Mutations in a nanobody against an N-acetyltransferase domain-containing protein

The target is an N-acetyltransferase domain-containing protein from the Terrabacteria group, or possibly one domain of it: MVGGVVVQIDLETKRNSLDLLFVDGNHKGKDLGLTIWQAIEQAYPDTEVWETHTPYFEVRNIHFYVNKCGFQIVEFFNPAHPMEHVPNFPDAELFFRFEKRMK

The starting nanobody, numbered sequentially rather than by an antibody scheme, is: EVQLQASGGGLVQAGGSLRLSCAASGRTDDILVMAWFRQAPGKEREFVTAIILVYDYTSYTDSVKGRFTISRDNAKNTVYLEMNSLKPEDTAVYYCATSLHANYRRLYERDFYDYWGQGTQVTVSS

A model of the two together, with the target as the first chain:
Amino acid sequence: MVGGVVVQIDLETKRNSLDLLFVDGNHKGKDLGLTIWQAIEQAYPDTEVWETHTPYFEVRNIHFYVNKCGFQIVEFFNPAHPMEHVPNFPDAELFFRFEKRMK
Amino acid sequence: EVQLQASGGGLVQAGGSLRLSCAASGRTDDILVMAWFRQAPGKEREFVTAIILVYDYTSYTDSVKGRFTISRDNAKNTVYLEMNSLKPEDTAVYYCATSLHANYRRLYERDFYDYWGQGTQVTVSS
């Protein structure tokens, strides 16, 4: 397995979600993650906004999304600002939400 | 096309420990998330813990944090639930589940999971 990606495409709102992006350990350091992401962007050119989430401690994912993919951090979920409509979301789980506006 | 077999349940005194196993067979290469849920008598099946396999990201319901640990075999077909400091309120049938999708926001939802095992009974006596 070289890597994988899971997206959700909303054709009505054109606000699409990157749910999972990973690269096999044997292919890390070859910019494969960015190559995959660029292919996804090209595959869905009508997208107005991409969003993704990652736990606050995933510093490599934060660096990748912000500095390589061009996402911006737009929200930080925590007990004082919980995720809406996510039942049973544990209070101790802290997440960044990222957006990349394409249009 | 994924089959799950949960095992390792039993009767244990409060304060004791148990280790549950969930073995997956069939088309296991597509599994992205494995989870444990539990159902006490007269209650709905509720989330206990999950692991997103490719990240080794784990999440726990608040009532088991610090006492339960989810882990996996490096061969990737089996996950374990190590349960320590067991309490009578942990008494339930424990079910393992898998999803072919990964989404941090949906790990806690029963409808997120595609395949379920038969369950294994855990009984904690006082």

All structures and outcomes here come from computational predictions assessed at the binding interface, not from measurements.

The first variant carries Y104F in the binder's CDR3, where the tyrosine rests against target H53, P55 and F95. The mutation is predicted to weaken binding. Phenylalanine keeps P55 and F95 but loses H53, suggesting that the hydroxyl helps the ring fill this site. The starting design remains the parent sequence.

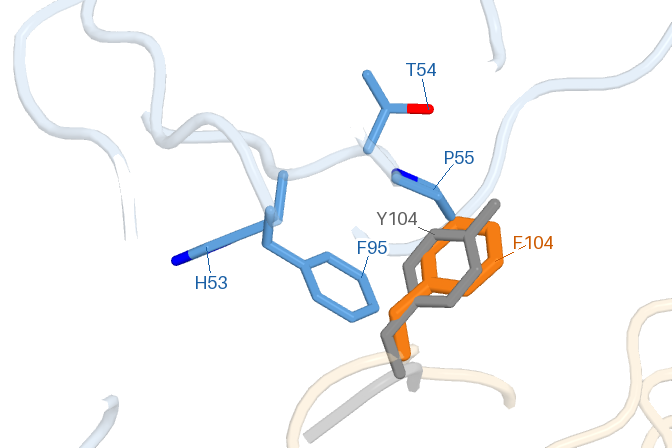
Y104F, with the old side chain in gray, the new one in orange and target H53, T54, P55 and F95 in blue. Here and below, any dashes link polar atoms that lie close in one sampled model; only those that persist from model to model count as bonds in the text.

Next, Y55F in CDR2 is paired with R105E in CDR3. Binder Y55 lies on target L20 and F22 and hydrogen-bonds to the L21 backbone, while R105 touches target H53 and M83. The pair is expected to reduce affinity greatly, and the binder cannot be placed reliably. Either the missing hydroxyl or the charge reversal could be responsible.

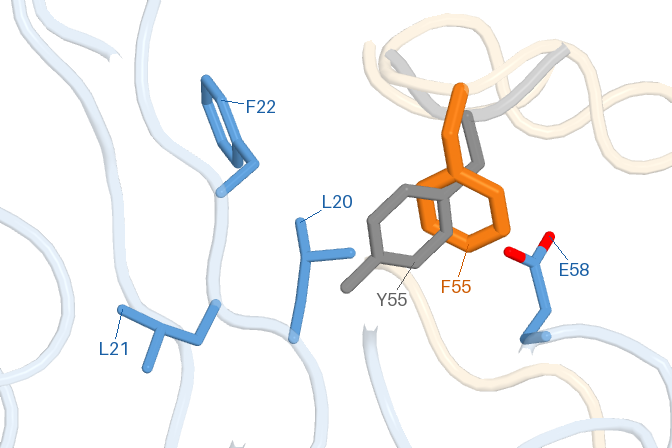
Y55F, overlaid on the parent's pose, with target L20, L21, F22 and E58.

Y55L with R105E alters the same contacts, around target L20 to F22 and at H53 and M83. The modelled interface deteriorates sharply. No dependable pose emerges. Leucine also cannot make the hydrogen bond to target L21, but with R105E in both variants the effects cannot be separated.

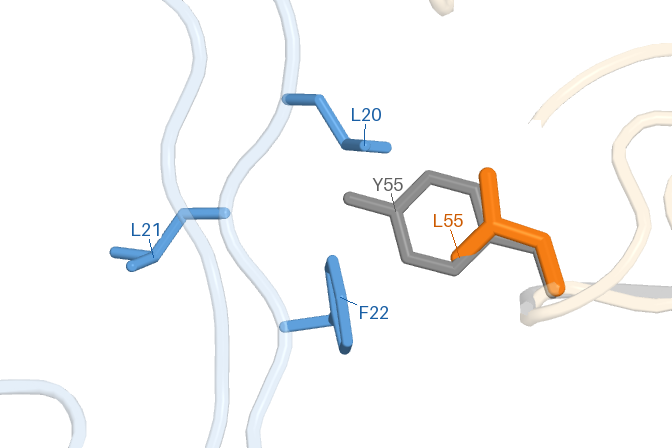
Y55L, overlaid on the parent's pose, with target L20, L21 and F22.

A102V enlarges a CDR3 alanine that sits against target L20. This mutation alone is predicted to destabilize the complex severely. The new contacts are uncertain, but a plausible reading is that the loop lies too close to the target to admit a branched side chain.

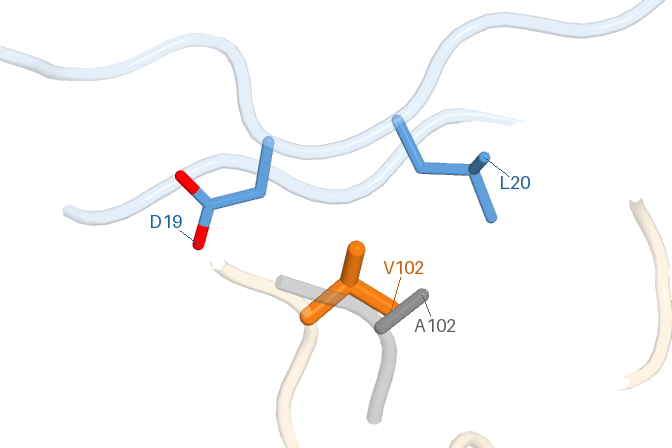
A102V beside target D19 and L20.

Y57D and Y104D replace two binder tyrosines. Y57, in CDR2, touches target P55 and F57 and hydrogen-bonds to E93, while Y104 covers target H53, P55 and F95. Together they are predicted to be very harmful, leaving no credible binding mode. Aspartates probably serve this largely nonpolar patch poorly, because they offer little packing surface and their charge is costly to bury.

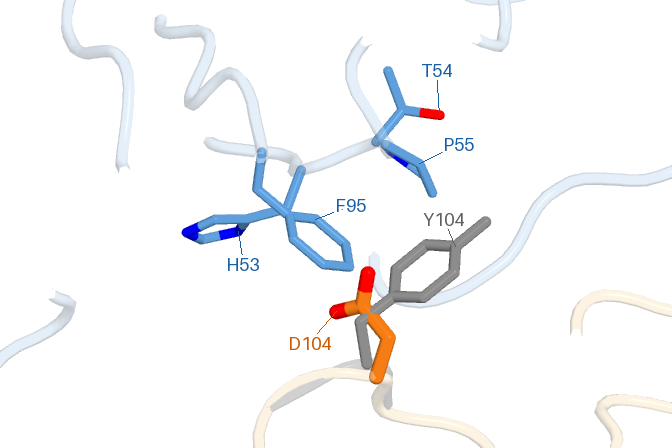
Y104D, superimposed on the parent's pose, with target H53, T54, P55 and F95.

Another variant combines Y104N and Y108W in CDR3. Y104 meets target H53, P55 and F95, and Y108 lies along target V86, N88, F89 and P90 with a hydrogen bond to E93. Predicted binding weakens greatly, and the pose is unresolved. Losing the ring at 104, accommodating a larger one at 108, or both may explain this.

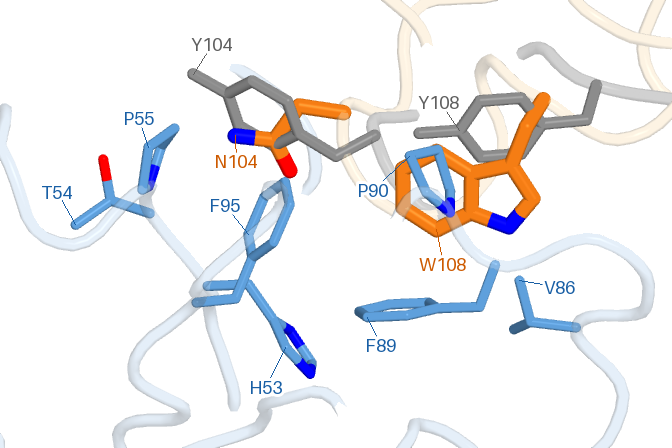
Y108W and Y104N among target H53, T54, P55, V86, F89, P90 and F95.

V54I adds one carbon to a CDR2 valine that contacts target L20 and F22. It is expected to reduce affinity. There is no trustworthy pose to inspect, but since both side chains are hydrophobic and branched, size is the likely difficulty.

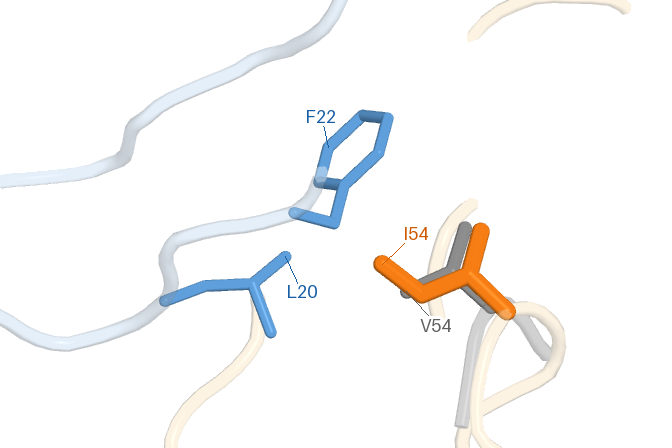
V54I next to target L20 and F22.

S59H changes a CDR2 serine that hydrogen-bonds to target E93, and A102I changes the alanine against target L20. The combination is predicted to destabilize the complex strongly. Its geometry is uncertain. Crowding at 102 would agree with A102V and could suffice, so little can be concluded about histidine at 59.

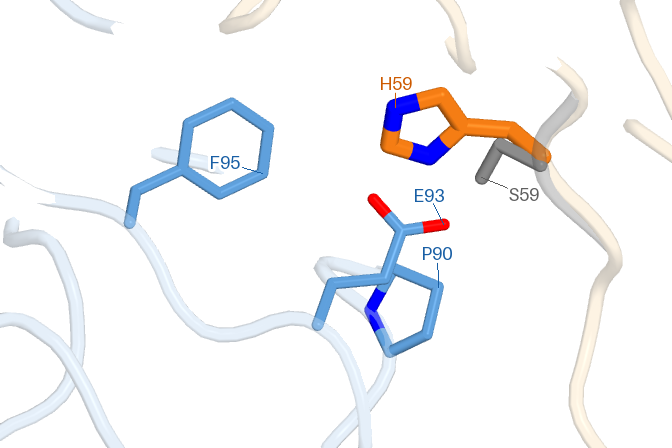
S59H, overlaid on the parent's pose, with target P90, E93 and F95.

D29S, at a CDR1 position with no consistent target contact, is tried with Y104F at the site formed by target H53, P55 and F95. The pair is predicted to be harmful and cannot be positioned with confidence. Y104F is unfavorable alone, and D29S evidently does not rescue it.

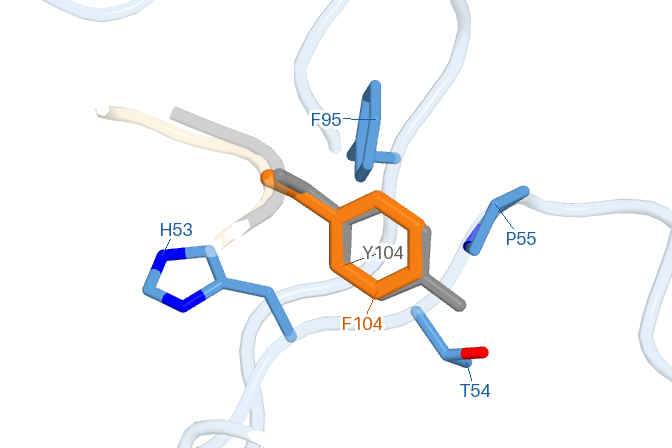
Y104F near target H53, T54, P55 and F95.

H101N and Y108F both fall in CDR3. H101 touches target V6 and D19, while Y108 contacts the target loop from V86 to P90 and bonds to E93. The modelled interface deteriorates. N101 only grazes V6, and F108 retains V86 and N88 without F89, P90 or the hydrogen bond. Thinner contact at either position could account for the result.

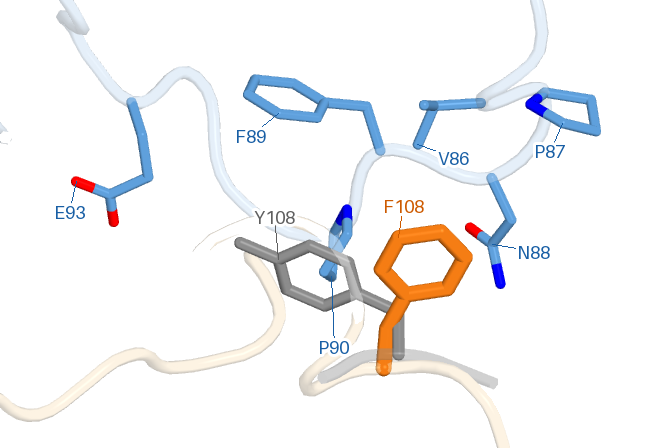
Y108F alongside target V86, P87, N88, F89, P90 and E93.

L32K in CDR1 and A102V in CDR3 alter two residues that both lean on target L20. A large reduction in affinity is expected, with no reliable placement of the binder. A charge beside leucine may be unwelcome, but A102V already has a large effect by itself.

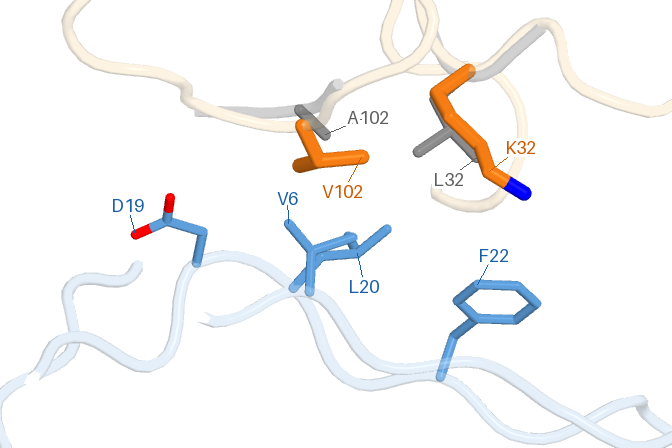
A102V and L32K, superimposed on the parent's pose, with target V6, D19, L20 and F22.

Still on the starting sequence, Y55R is combined with F112L. Y55 contacts target L20, F22 and the L21 backbone, whereas F112 in CDR3 has no persistent partner on the target. This variant is predicted to strengthen binding and becomes the parent sequence. R55 leaves F22, keeps L20 and the backbone bond, and adds a hydrogen bond to target N61. Elsewhere, binder L32 gains target F22, V54 loses target L20, and Y108 loses target P90. Arginine's reach and hydrogen-bond donors offer a plausible explanation, although L112, still without a lasting contact, may contribute indirectly.

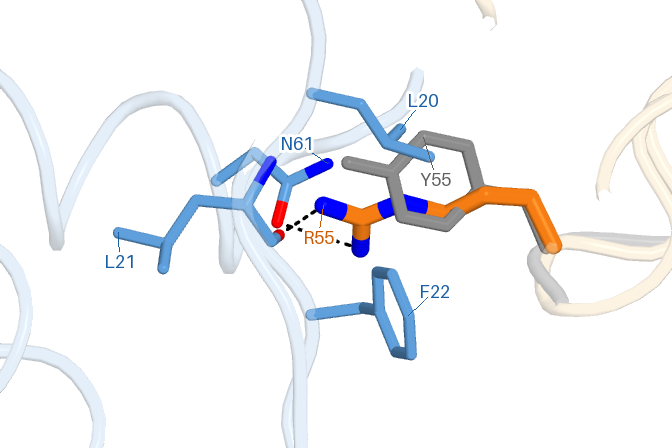
Y55R with target L20, L21, F22 and N61.

R55K then replaces the arginine that engages target L20, the L21 backbone and N61. The exchange is predicted to be harmless, with no clear gain, so the parent sequence keeps R55. Lysine holds L20 and the backbone bond and touches F22, but not N61. Binder I52 picks up target L20, and R105 trades a salt bridge with target E51 for contacts with F77 and F95. The N61 bond thus appears dispensable, and a long donor that reaches L21 may matter more.

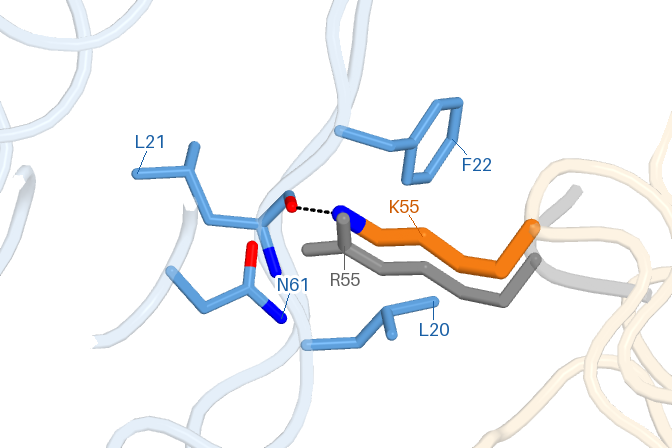
R55K with target L20, L21, F22 and N61.

R105M removes the charge from a CDR3 residue that, in the current parent sequence, forms the salt bridge to target E51 and touches H53 and M83. The modelled interface improves, and the mutation is carried forward. Methionine keeps H53 and M83 and adds target F89 and F95, while binder Y108 regains target P90. Nonpolar packing among these methionine and aromatic side chains seems worth more than the salt bridge.

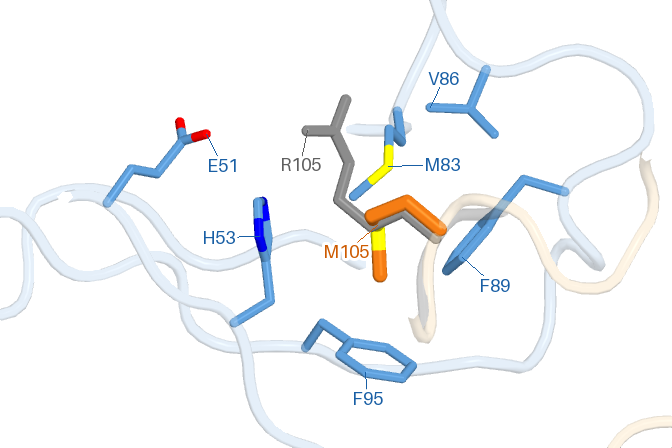
R105M amid target E51, H53, M83, V86, F89 and F95.

S59F and Y108F each remove a hydroxyl. Binder S59 bonds to target E93, and Y108 now rests on target F89 and P90. The pair is predicted to weaken binding markedly and yields no convincing pose. Phenylalanine at 59 cannot keep the bond and may be too bulky, though Y108F also appears in an earlier unfavorable pair.

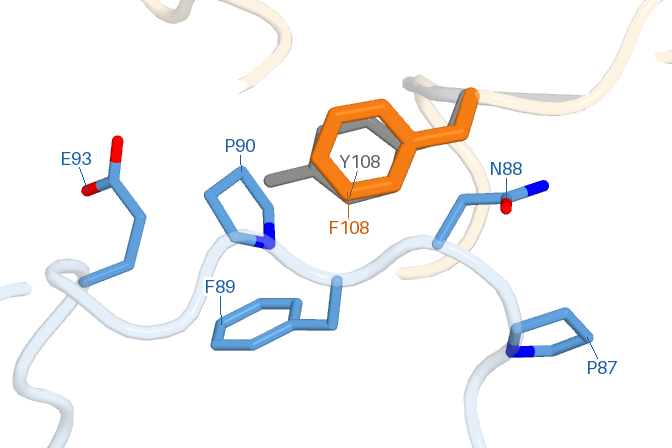
Y108F, overlaid on the parent's pose, with target P87, N88, F89, P90 and E93.

N103S and M105L come together in CDR3. N103 touches and hydrogen-bonds to target D19, and M105 sits among target H53, M83, F89 and F95. The variant is expected to enhance affinity, and both mutations enter the parent sequence. S103 stays against D19 without the hydrogen bond, and L105 exchanges F95 for V86. Binder Y104 gains target T54, and Y108 gains target N88. The loop may settle more snugly, but neither mutation can be credited alone.

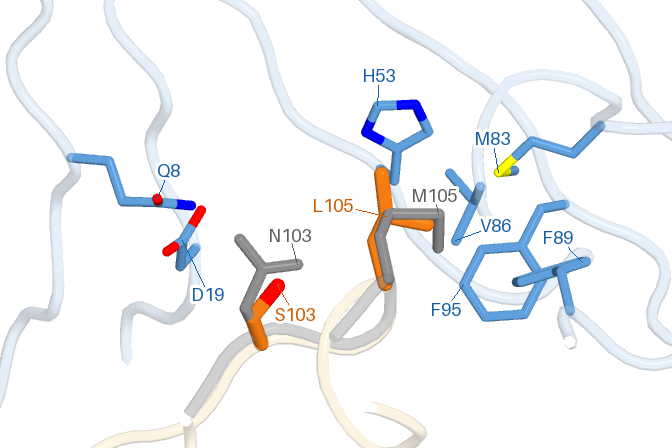
M105L and N103S with target Q8, D19, H53, M83, V86, F89 and F95.

R55P replaces the CDR2 arginine, which at this stage contacts target L20 and bonds to the L21 backbone. The mutation is predicted to be highly harmful. Proline scarcely reaches L20 and loses the bond. Binder K65 gains target A92, while Y104 loses target T54. Lacking both length and a donor, proline probably cannot anchor this position, and it may also distort the loop.

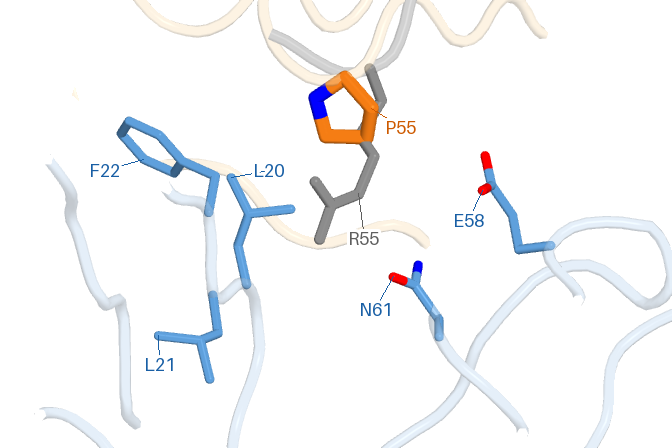
R55P near target L20, L21, F22, E58 and N61.

R55F with Y104Q changes that same arginine at target L20 and L21, along with the tyrosine now lying on target T54, P55 and F95. The complex is predicted to be greatly destabilized, and its arrangement is unclear. Loss of the donor at 55 and loss of the ring at 104 are both plausible causes, in line with earlier variants.

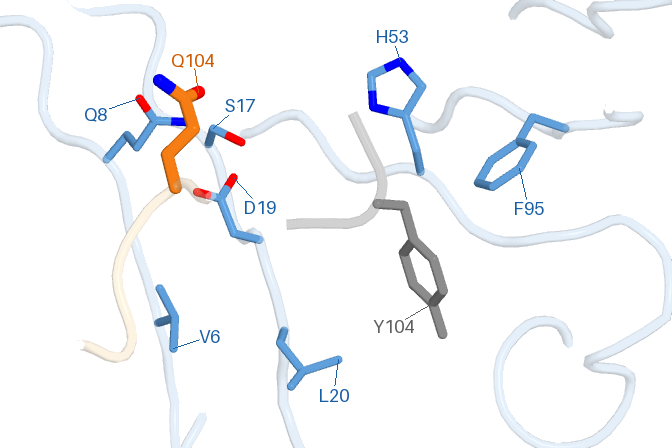
Y104Q, superimposed on the parent's pose, with target V6, Q8, S17, D19, L20, H53 and F95.

The best design overall carries Y55R, N103S, R105L and F112L. Its interface is modelled with confidence, and it is predicted to bind far more strongly than the starting nanobody. Its sequence is: EVQLQASGGGLVQAGGSLRLSCAASGRTDDILVMAWFRQAPGKEREFVTAIILVRDYTSYTDSVKGRFTISRDNAKNTVYLEMNSLKPEDTAVYYCATSLHASYLRLYERDLYDYWGQGTQVTVSS

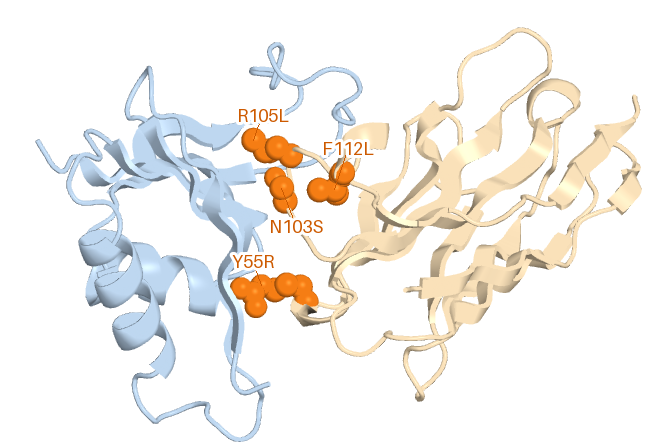
The whole final complex, with the target in pale blue, the binder in pale orange and side chains that differ from the start as orange spheres.

The predictions favor a binder that fits closely around the target strand from D19 to F22. Binder L32 and V54 cover target F22, A102 meets target L20, and S103 rests on target D19. Alanine at 102 and valine at 54 are worth keeping, since even modest enlargement is unfavorable, severely so at 102. Binder position 55 appears to need a long side chain that can donate a hydrogen bond to the target L21 backbone. Arginine and lysine serve about equally there, and proline is best avoided.

Around target H53, P55, M83, F89 and F95, the predictions favor aromatic and other nonpolar surfaces. Tyrosine is preferred to phenylalanine at binder position 104, and every variant with a nonaromatic polar residue there fares very poorly, though always alongside another mutation. Position 105 suits a hydrophobic side chain, with methionine supported on its own and leucine in combination with S103. Glutamate there appears only in strongly unfavorable pairs.

Binder Y57 and S59 supply hydrogen bonds to target E93, Y108 lies along target N88 to P90, and framework D62 meets target P90 and the D91 backbone despite the nearby like charge. D62 is untested, and the other three are changed only in pairs, all unfavorable. The predictions therefore favor keeping both tyrosines and the small serine, with less certainty about what each contributes.